The target is a tetratricopeptide repeat protein from Actinomyces israelii.

Target sequence: MFNSSHTKMAGCHVNAGWALGVLGRFEEALTEYREALDIYRKLPNVDQDRGDCLLRVGSVLYRDGRFEGARESYCKALEVYRRLKGAEGRQVVCLVNIGTVQVMLDRYAEALASWGEALEVYRRVGDGQEDQGDCLEEGMRELRDAMRSHEEDAR

Starting nanobody sequence: QVQLVESGGGLVQAGGSLTLSCVASGRSIRIFIMGWFRQAPGKEREFVAAISGFSGRTNYADSVKGRFTISRDDAKNTVYLQMNSLKPEETAVYYCAAIVSLGRTRNANGYDYWGQGTQVTVSS

The two are predicted to dock like this:
Amino acid sequence: MFNSSHTKMAGCHVNAGWALGVLGRFEEALTEYREALDIYRKLPNVDQDRGDCLLRVGSVLYRDGRFEGARESYCKALEVYRRLKGAEGRQVVCLVNIGTVQVMLDRYAEALASWGEALEVYRRVGDGQEDQGDCLEEGMRELRDAMRSHEEDAR
Amino acid sequence: QVQLVESGGGLVQAGGSLTLSCVASGRSIRIFIMGWFRQAPGKEREFVAAISGFSGRTNYADSVKGRFTISRDDAKNTVYLQMNSLKPEETAVYYCAAIVSLGRTRNANGYDYWGQGTQVTVSS
């Protein structure tokens, strides 16, 4: 049975995780996010919250330089969002982040594929927030330039 | 880990010039969008300029266009901010920041790596 007290408790853990992440206290941030995820696992109808938390975990791991872990968490978030109606904007965020991690892992072909899928999803729905849209369009231009540059370097 | 260290701040008279440097370590700056932000006392951190690592494309806040130039030297892993015709209201701590491409170039919340900042004081 859904319980608003448990949802508020998970929200407190998420807020603490975010604050700790801002302070650069990454392992403490991850502990808080894991607590939130444990709560969400026991609740119905919180898949978007769970996906959002996995996305935040990925971001903390990325900032801590734990790139394989970040990629895995972003992939889990993406799986959640793909099953949710109306979550295409969140899918784009995940795919951009996955590609970014793949660049950091020197996996450029995989990064180009992830960013290519992000572009295709964006074109299909194209209705994000103005700030998000501007950043995405600028990033997509950089992606195309990066794809051309890396193709020239590839054997 | 990626680390960013700013230098070149100081006291300058209005109308003067100053060049800030940001030296990166841990990774080549070629994979990053590199940005400069500034924060005046009691105000929020604001965007100044950014340069992409792959294309070299630049982006400037309207308030600094024509007076500031962002550039990079990949061999030294360093990004520069040349500031000309400085105004007293540009007194602030200037921060270097970095994000892998496809980032939010103008939004501070989108950048993952930050320097400690360098103080710029413009006297009237």
């Amino acid at each position: 049975m859904f319980n608003s007290s448990h949802t508020k408790m998970a929200g407190c853990h998420v807020n603490a995780g975010w604050a700790l992440g801002v302070l650069g206290r990454f392992e403490e941030a991850l502990t808080e996010y894991r607590e939130a995820l444990d709560i969400y696992r026991k609740l119905p109808n919180v898949d978007q919250d769970r996906g959002d938390c996995l996305l935040r975990v990925g971001s903390v791991l990325y900032r801590d330089g734990r790139f394989e872990g970040a990629r895995e968490s972003y992939c889990k978030a993406l799986e959640v969002y793909r099953r949710l109606k109306g979550a295409e904007g969140r899918q784009v965020v995940c795919l951009v982040n996955i590609g970014t991690v793949q660049v950091m892992l020197d996996r450029y072909a995989e990064a180009l594929a992830s960013w290519g899928e992000a572009l295709e999803v964006y074109r299909r729905v194209g209705d994000g927030q103005e700030d998000q849209g501007d950043c995405l369009e600028e990033g997509m231009r950089e992606l195309r330039d990066a794809m051309r540059s890396h193709e020239e370097d590839a054997r | 880990q990626v680390q960013l260290v700013e230098s070149g701040g100081g006291l300058v008279q209005a109308g003067g010039s100053l060049t800030l440097s940001c030296v990166a370590s841990g990774r080549s700056i070629r994979i990053f969008i590199m940005g400069w932000f500034r924060q005046a006392p009691g105000k929020e951190r604001e965007f100044v300029a950014a340069i992409s690592g792959f294309s070299g494309r630049t982006n400037y806040a309207d308030s600094v266009k024509g007076r500031f130039t962002i550039s990079r030297d990949d061999a030294k892993n360093t990004v520069y901010l040349q500031m000309n015709s400085l105004k007293p209201e540009e007194t602030a701590v200037y921060y270097c920041a970095a994000i892998v491409s496809l980032g939010r170039t103008r939004n501070a919340n989108g950048y993952d790596y930050w320097g400690q900042g360098t103080q710029v004081t413009v006297s009237s």

Every structure and outcome described here is a computed prediction rather than a laboratory measurement.

## Variant 1: R27F, S55I and Y113L

With chains numbered sequentially, the binder's R27 in CDR1 touches target M104, hydrogen-bonds to its backbone and forms a salt bridge with target D106. S55 in CDR2 hydrogen-bonds to target E142, and Y113 in CDR3 rests against target Y62.

With all three replaced, the variant is expected to be a much weaker binder than the starting design. No reliable pose emerges, but phenylalanine and isoleucine side chains cannot make the old polar bonds, which may contribute.

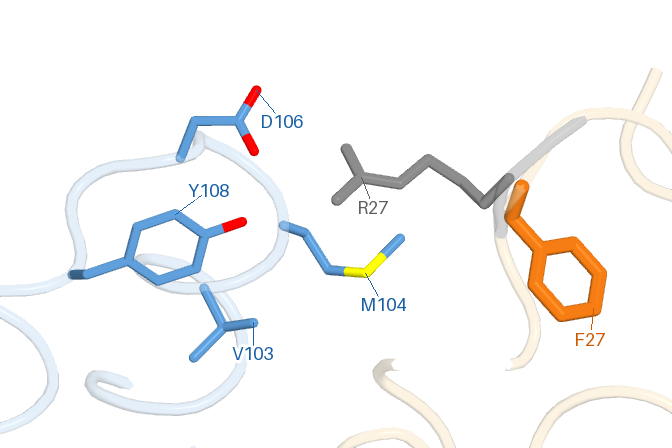
R27F overlaid on the earlier pose, with the old side chain gray, the new one orange and target V103, M104, D106 and Y108 blue. Only one of the repeated predictions is pictured each time, with dashes for its possible hydrogen bonds; the discussion ignores those that don't recur across predictions.

## Variant 2: R57P and Y113E

In CDR2, R57 pairs with target E142 while lying near the like-charged target R141; binder Y113 meets target Y62. Much weaker binding is predicted, and the nanobody cannot be placed with confidence. Proline may distort CDR2, or glutamate may suit the aromatic neighbor poorly.

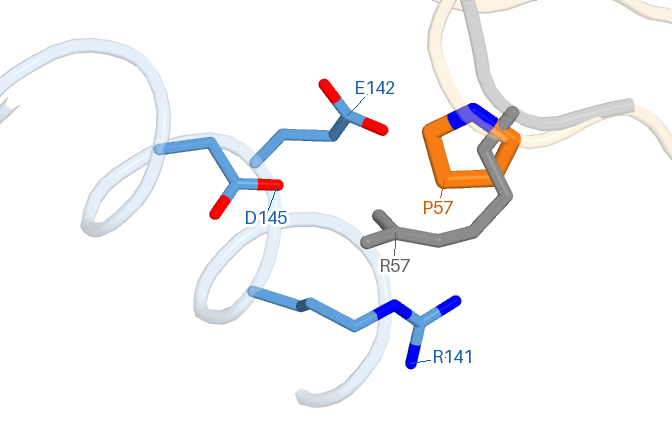
R57P overlaid on the earlier pose, beside target R141, E142 and D145.

## Variant 3: R57S, S101I and R104G

Binder R57 has its salt bridge to target E142, whereas in CDR3, S101 only grazes target W115 and R104 grazes target Q132 and C135. The variant is expected to bind about as well as the starting design and is not kept.

Binder S57 has no stable partner, I101 brushes target W115, G139 and E142, and G104 brushes target C135. The salt bridge seems dispensable, although opposing effects could cancel.

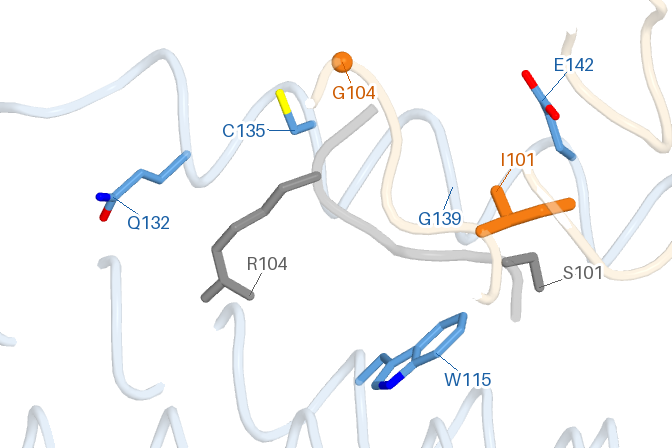
S101I and R104G with target W115, Q132, C135, G139 and E142.

## Variant 4: R104F

This substitution alone replaces the binder arginine that skims target Q132 and C135. Predicted binding is essentially unchanged, so the starting design stays.

Binder F104 finds no lasting contact, and the pose shifts: binder R27 gains a hydrogen bond to target Y108, while R27, I31 and F32 in CDR1 stop packing against target M104.

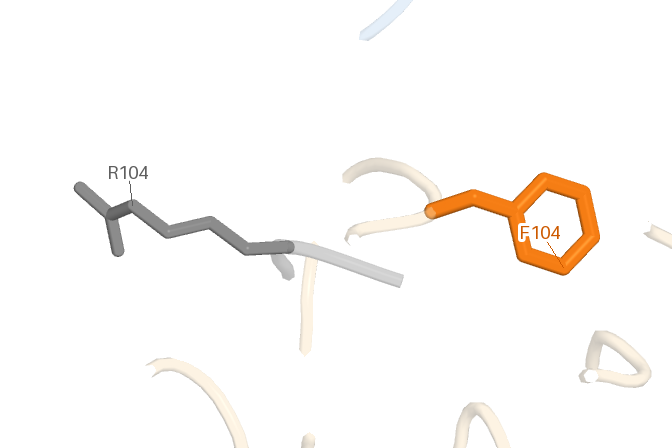
R104F, with the old binder overlaid on the new pose and no target residue near enough to draw.

## Variant 5: L102F

L102 in CDR3 sits against a nonpolar patch formed by target V96, W115, G139 and L143. With phenylalanine there, the nanobody is expected to be neither a stronger nor a weaker binder, and leucine is retained. The ring packs only against target W115, so aromatic contact perhaps offsets the narrower coverage.

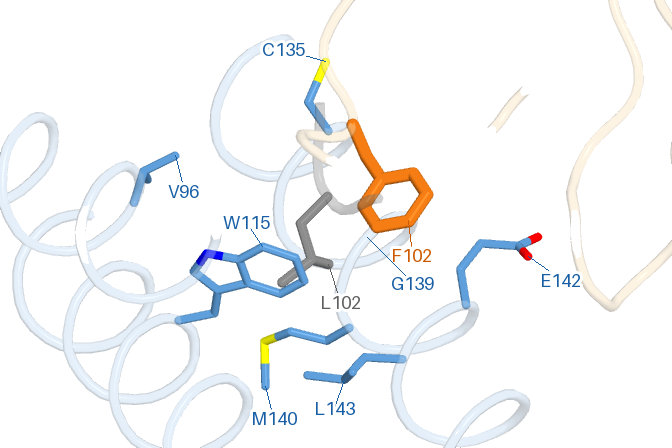
L102F among target residues including V96, W115, G139 and L143.

## Variant 6: L102I and Y113W

The same binder leucine changes together with Y113, the neighbor of target Y62. This variant is expected to be a stronger binder and becomes the best design so far.

Binder I102 keeps target V96, W115 and G139 but loses L143, while binder W113 still lies against target Y62. Better shape matching or a broader ring could help, but the contacts do not show which substitution matters.

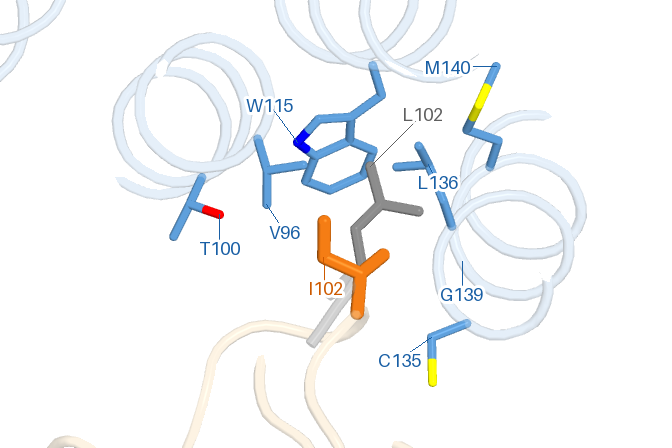
L102I among target residues including V96, W115 and G139.

## Variant 7: R27L

Binder R27 now hydrogen-bonds to the backbone of target V103 and M104, packs against M104 and pairs with target D106. Leucine is expected to make a far weaker binder than variant 6, and yields no dependable pose. This lone substitution suggests that nonpolar bulk cannot replace the charge and hydrogen bonds here.

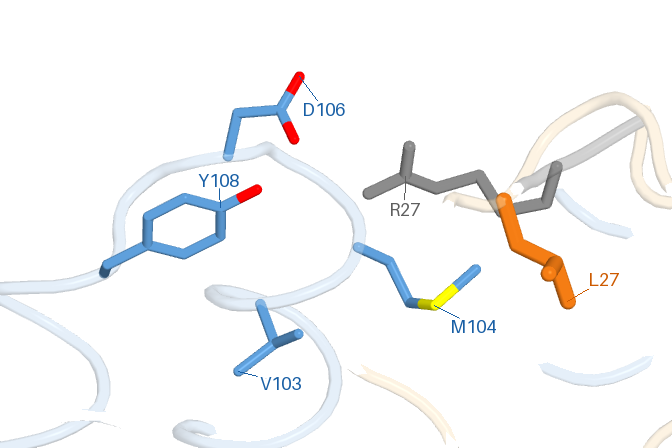
R27L beside target V103, M104, D106 and Y108.

## Variant 8: F54M, I102Y and W113A

F54 in CDR2 covers target E142, L143 and A146. Binder I102 meets target V96, W115 and G139, and binder W113 meets target Y62.

Predicted binding falls far below that of variant 6, with no trustworthy pose. Tyrosine may be too polar for its patch, and two aromatic side chains are lost elsewhere, but these effects cannot be separated.

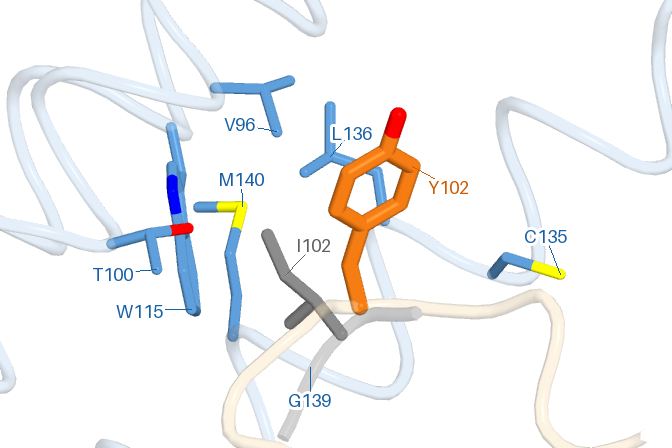
I102Y with target residues including V96, W115 and G139.

## Variant 9: F54I, V100P and R104N

Binder F54 lies along the target helix bearing E142. In CDR3, V100 nestles against target T100, V103 and M104, and R104 now forms a salt bridge with target D131.

The result is expected to be a much weaker binder than variant 6. Its placement is uncertain, so contacts offer no explanation; proline reshaping CDR3 is one possibility.

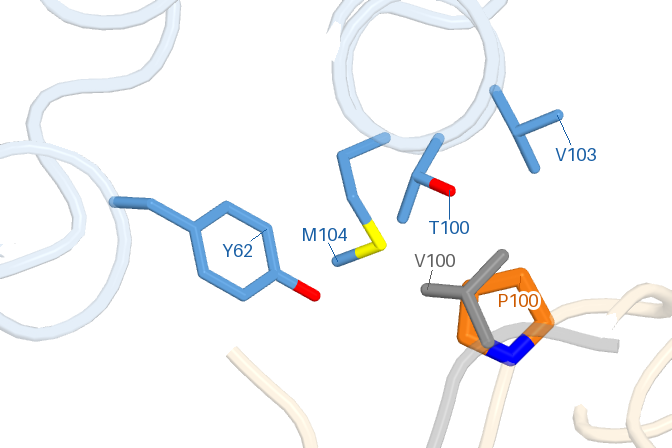
V100P near target Y62, T100, V103 and M104.

## Variant 10: R27L and R104K

Both binder arginines form salt bridges, R27 with target D106 and R104 with target D131. A weaker binder is expected, and variant 6 remains the best design so far.

Binder L27 holds no steady contact, and K104 only skims target D131 and C135. Binder R30 reaches target S149 and D153, while binder I31 trades target V103 and M104 for Y108. This rearrangement may explain why the loss is smaller than with R27L alone.

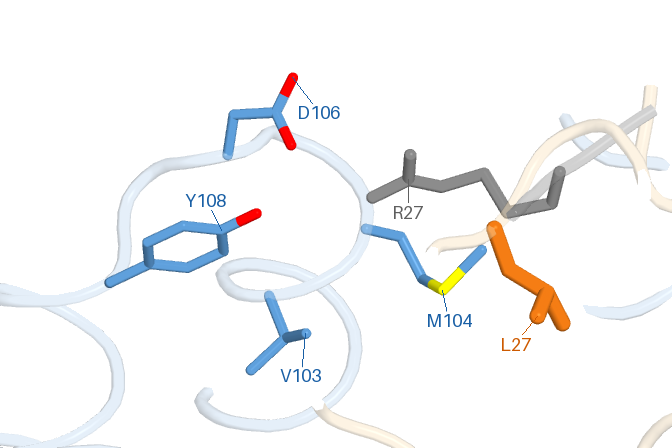
R27L with target V103, M104, D106 and Y108.

## Variant 11: S101I

Binder S101 makes only glancing contact with target G139. With isoleucine in its place, the nanobody is expected to be a stronger binder, and the substitution is carried forward.

The new side chain packs against target E142 and L143, probably covering surface that serine leaves open. It made only light contacts in variant 3, so its benefit appears to depend on the surrounding residues.

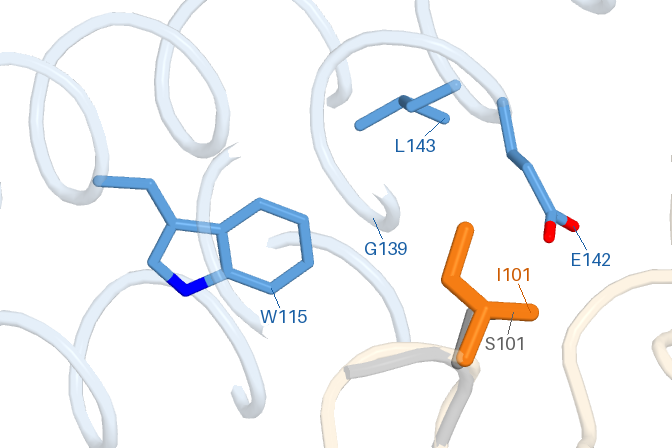
S101I beside target W115, G139, E142 and L143.

## Variant 12: R27Q and R104W

Binder R27 touches target M104 and pairs with D106, while binder R104 pairs with target D131. Compared with variant 11, this is expected to be a weaker binder.

The glutamine scarcely reaches target M104 and D106, and the tryptophan hydrogen-bonds to target E138. That bond probably fails to repay the lost salt bridges.

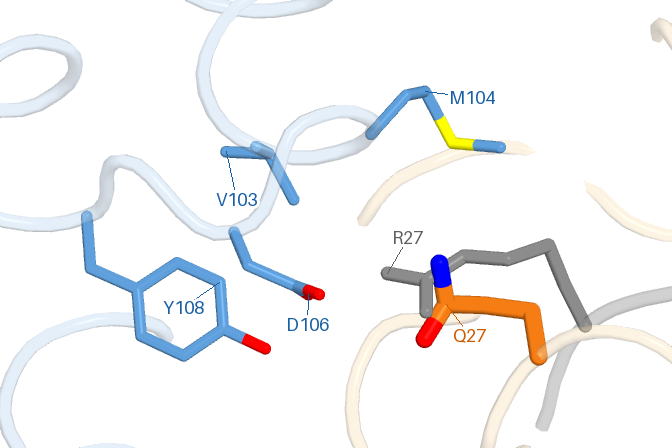
R27Q near target V103, M104, D106 and Y108.

## Variant 13: I101K and W113L

Binder I101 rests on target E142 and L143, and binder W113 on target Y62 and M104. The pair of substitutions is expected to give a far weaker binder than variant 11, and no convincing pose is found. Burying lysine's charge may be costly, as may losing the broad aromatic ring.

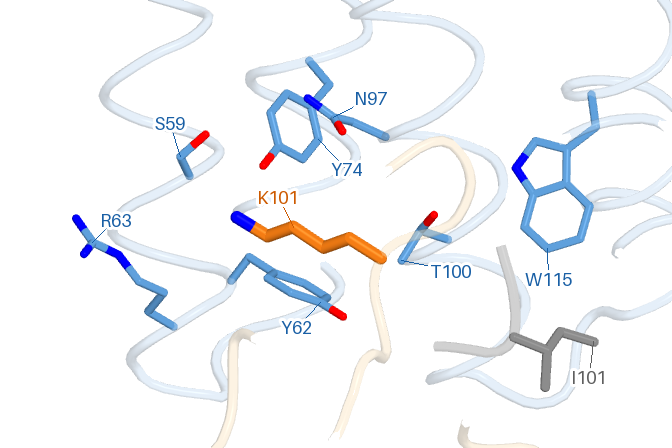
I101K overlaid on the earlier pose, with target residues including Y62, T100 and W115.

## Variant 14: R27K, I31F and F54L

In CDR1, R27 engages target M104 and D106, and I31 touches target V103 and M104; binder F54 lies against target A146. Expected to be a stronger binder, this variant becomes the best design so far.

Binder K27 keeps the salt bridge and hydrogen-bonds to target Y108 and the V103 backbone. Binder F31 spans target V103, Y108, L143, A146 and H150. Binder L54 meets target D145 and bonds through its own backbone to target E142, while binder R30 gains target A146 and S149. The ring bridging target helices plausibly helps, though no substitution is tested alone.

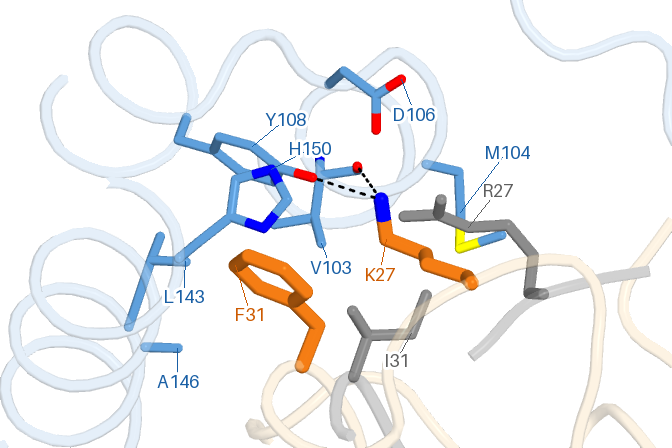
R27K and I31F with target V103, M104, D106, Y108, L143, A146 and H150.

## Variant 15: F32I, S52D and I101A

Binder F32 touches target M104, S52 in CDR2 hydrogen-bonds to target E142, and binder I101 covers target E142 and L143. A much weaker binder than variant 14 is expected.

None of the new residues keeps a stable contact, and binder S55 loses its bonds to target E142, although binder L54 now packs there. Aspartate probably repels this glutamate, while the smaller side chains give up nonpolar contact.

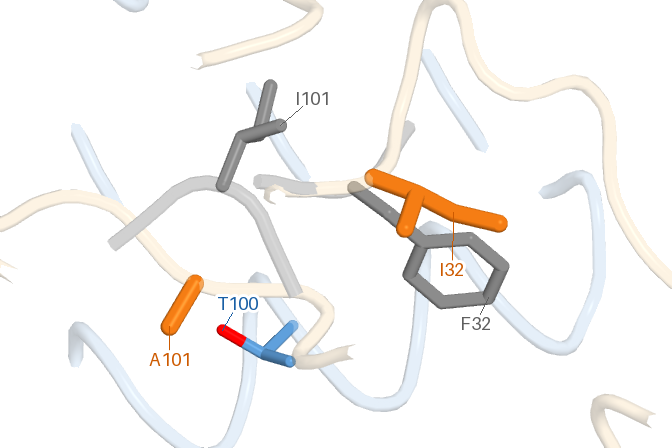
I101A and F32I with target T100, the old binder overlaid on the new pose.

## What the predictions favor

The best design overall is variant 14, which carries R27K, I31F, F54L, S101I, L102I and Y113W. Its interface is confidently modelled, and it is expected to be a far stronger binder than the starting design.

Final sequence: QVQLVESGGGLVQAGGSLTLSCVASGKSIRFFIMGWFRQAPGKEREFVAAISGLSGRTNYADSVKGRFTISRDDAKNTVYLQMNSLKPEETAVYYCAAIVIIGRTRNANGYDWWGQGTQVTVSS

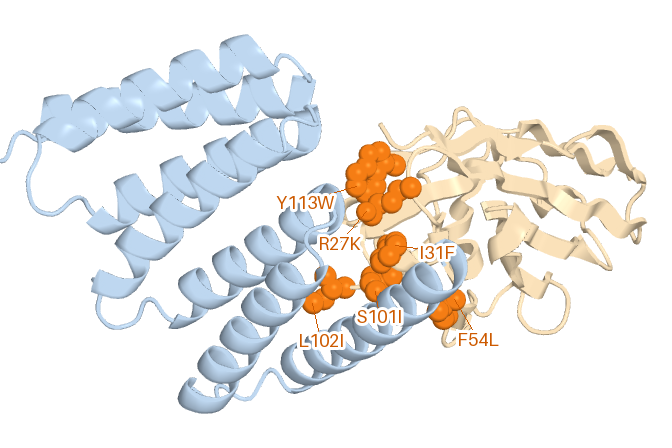
The final complex, with the target pale blue, the binder pale orange and side chains that differ from the start as orange spheres.

The predictions favor a nonpolar center: binder V100, I101 and I102 cover the helical surface around target V103, W115 and L143, with aromatic residues at binder positions 31, 32 and 113 alongside. Isoleucine at 101 is the only gain isolated by a single substitution.

Around that center, they favor lysine or arginine at binder position 27 facing target D106, and small hydrogen-bonding residues at 52 and 55 facing target E142. Binder R30 adds a salt bridge to target D153, while binder positions 57 and 104 tolerate some change, at least in the starting design.

The clearest thing to avoid is an uncharged residue at binder position 27. Proline at 57 or 100, aspartate at 52, lysine or alanine at 101, tyrosine at 102 and a nonaromatic residue at 113 also accompany much weaker predicted binding, though each is seen only in combination with other substitutions.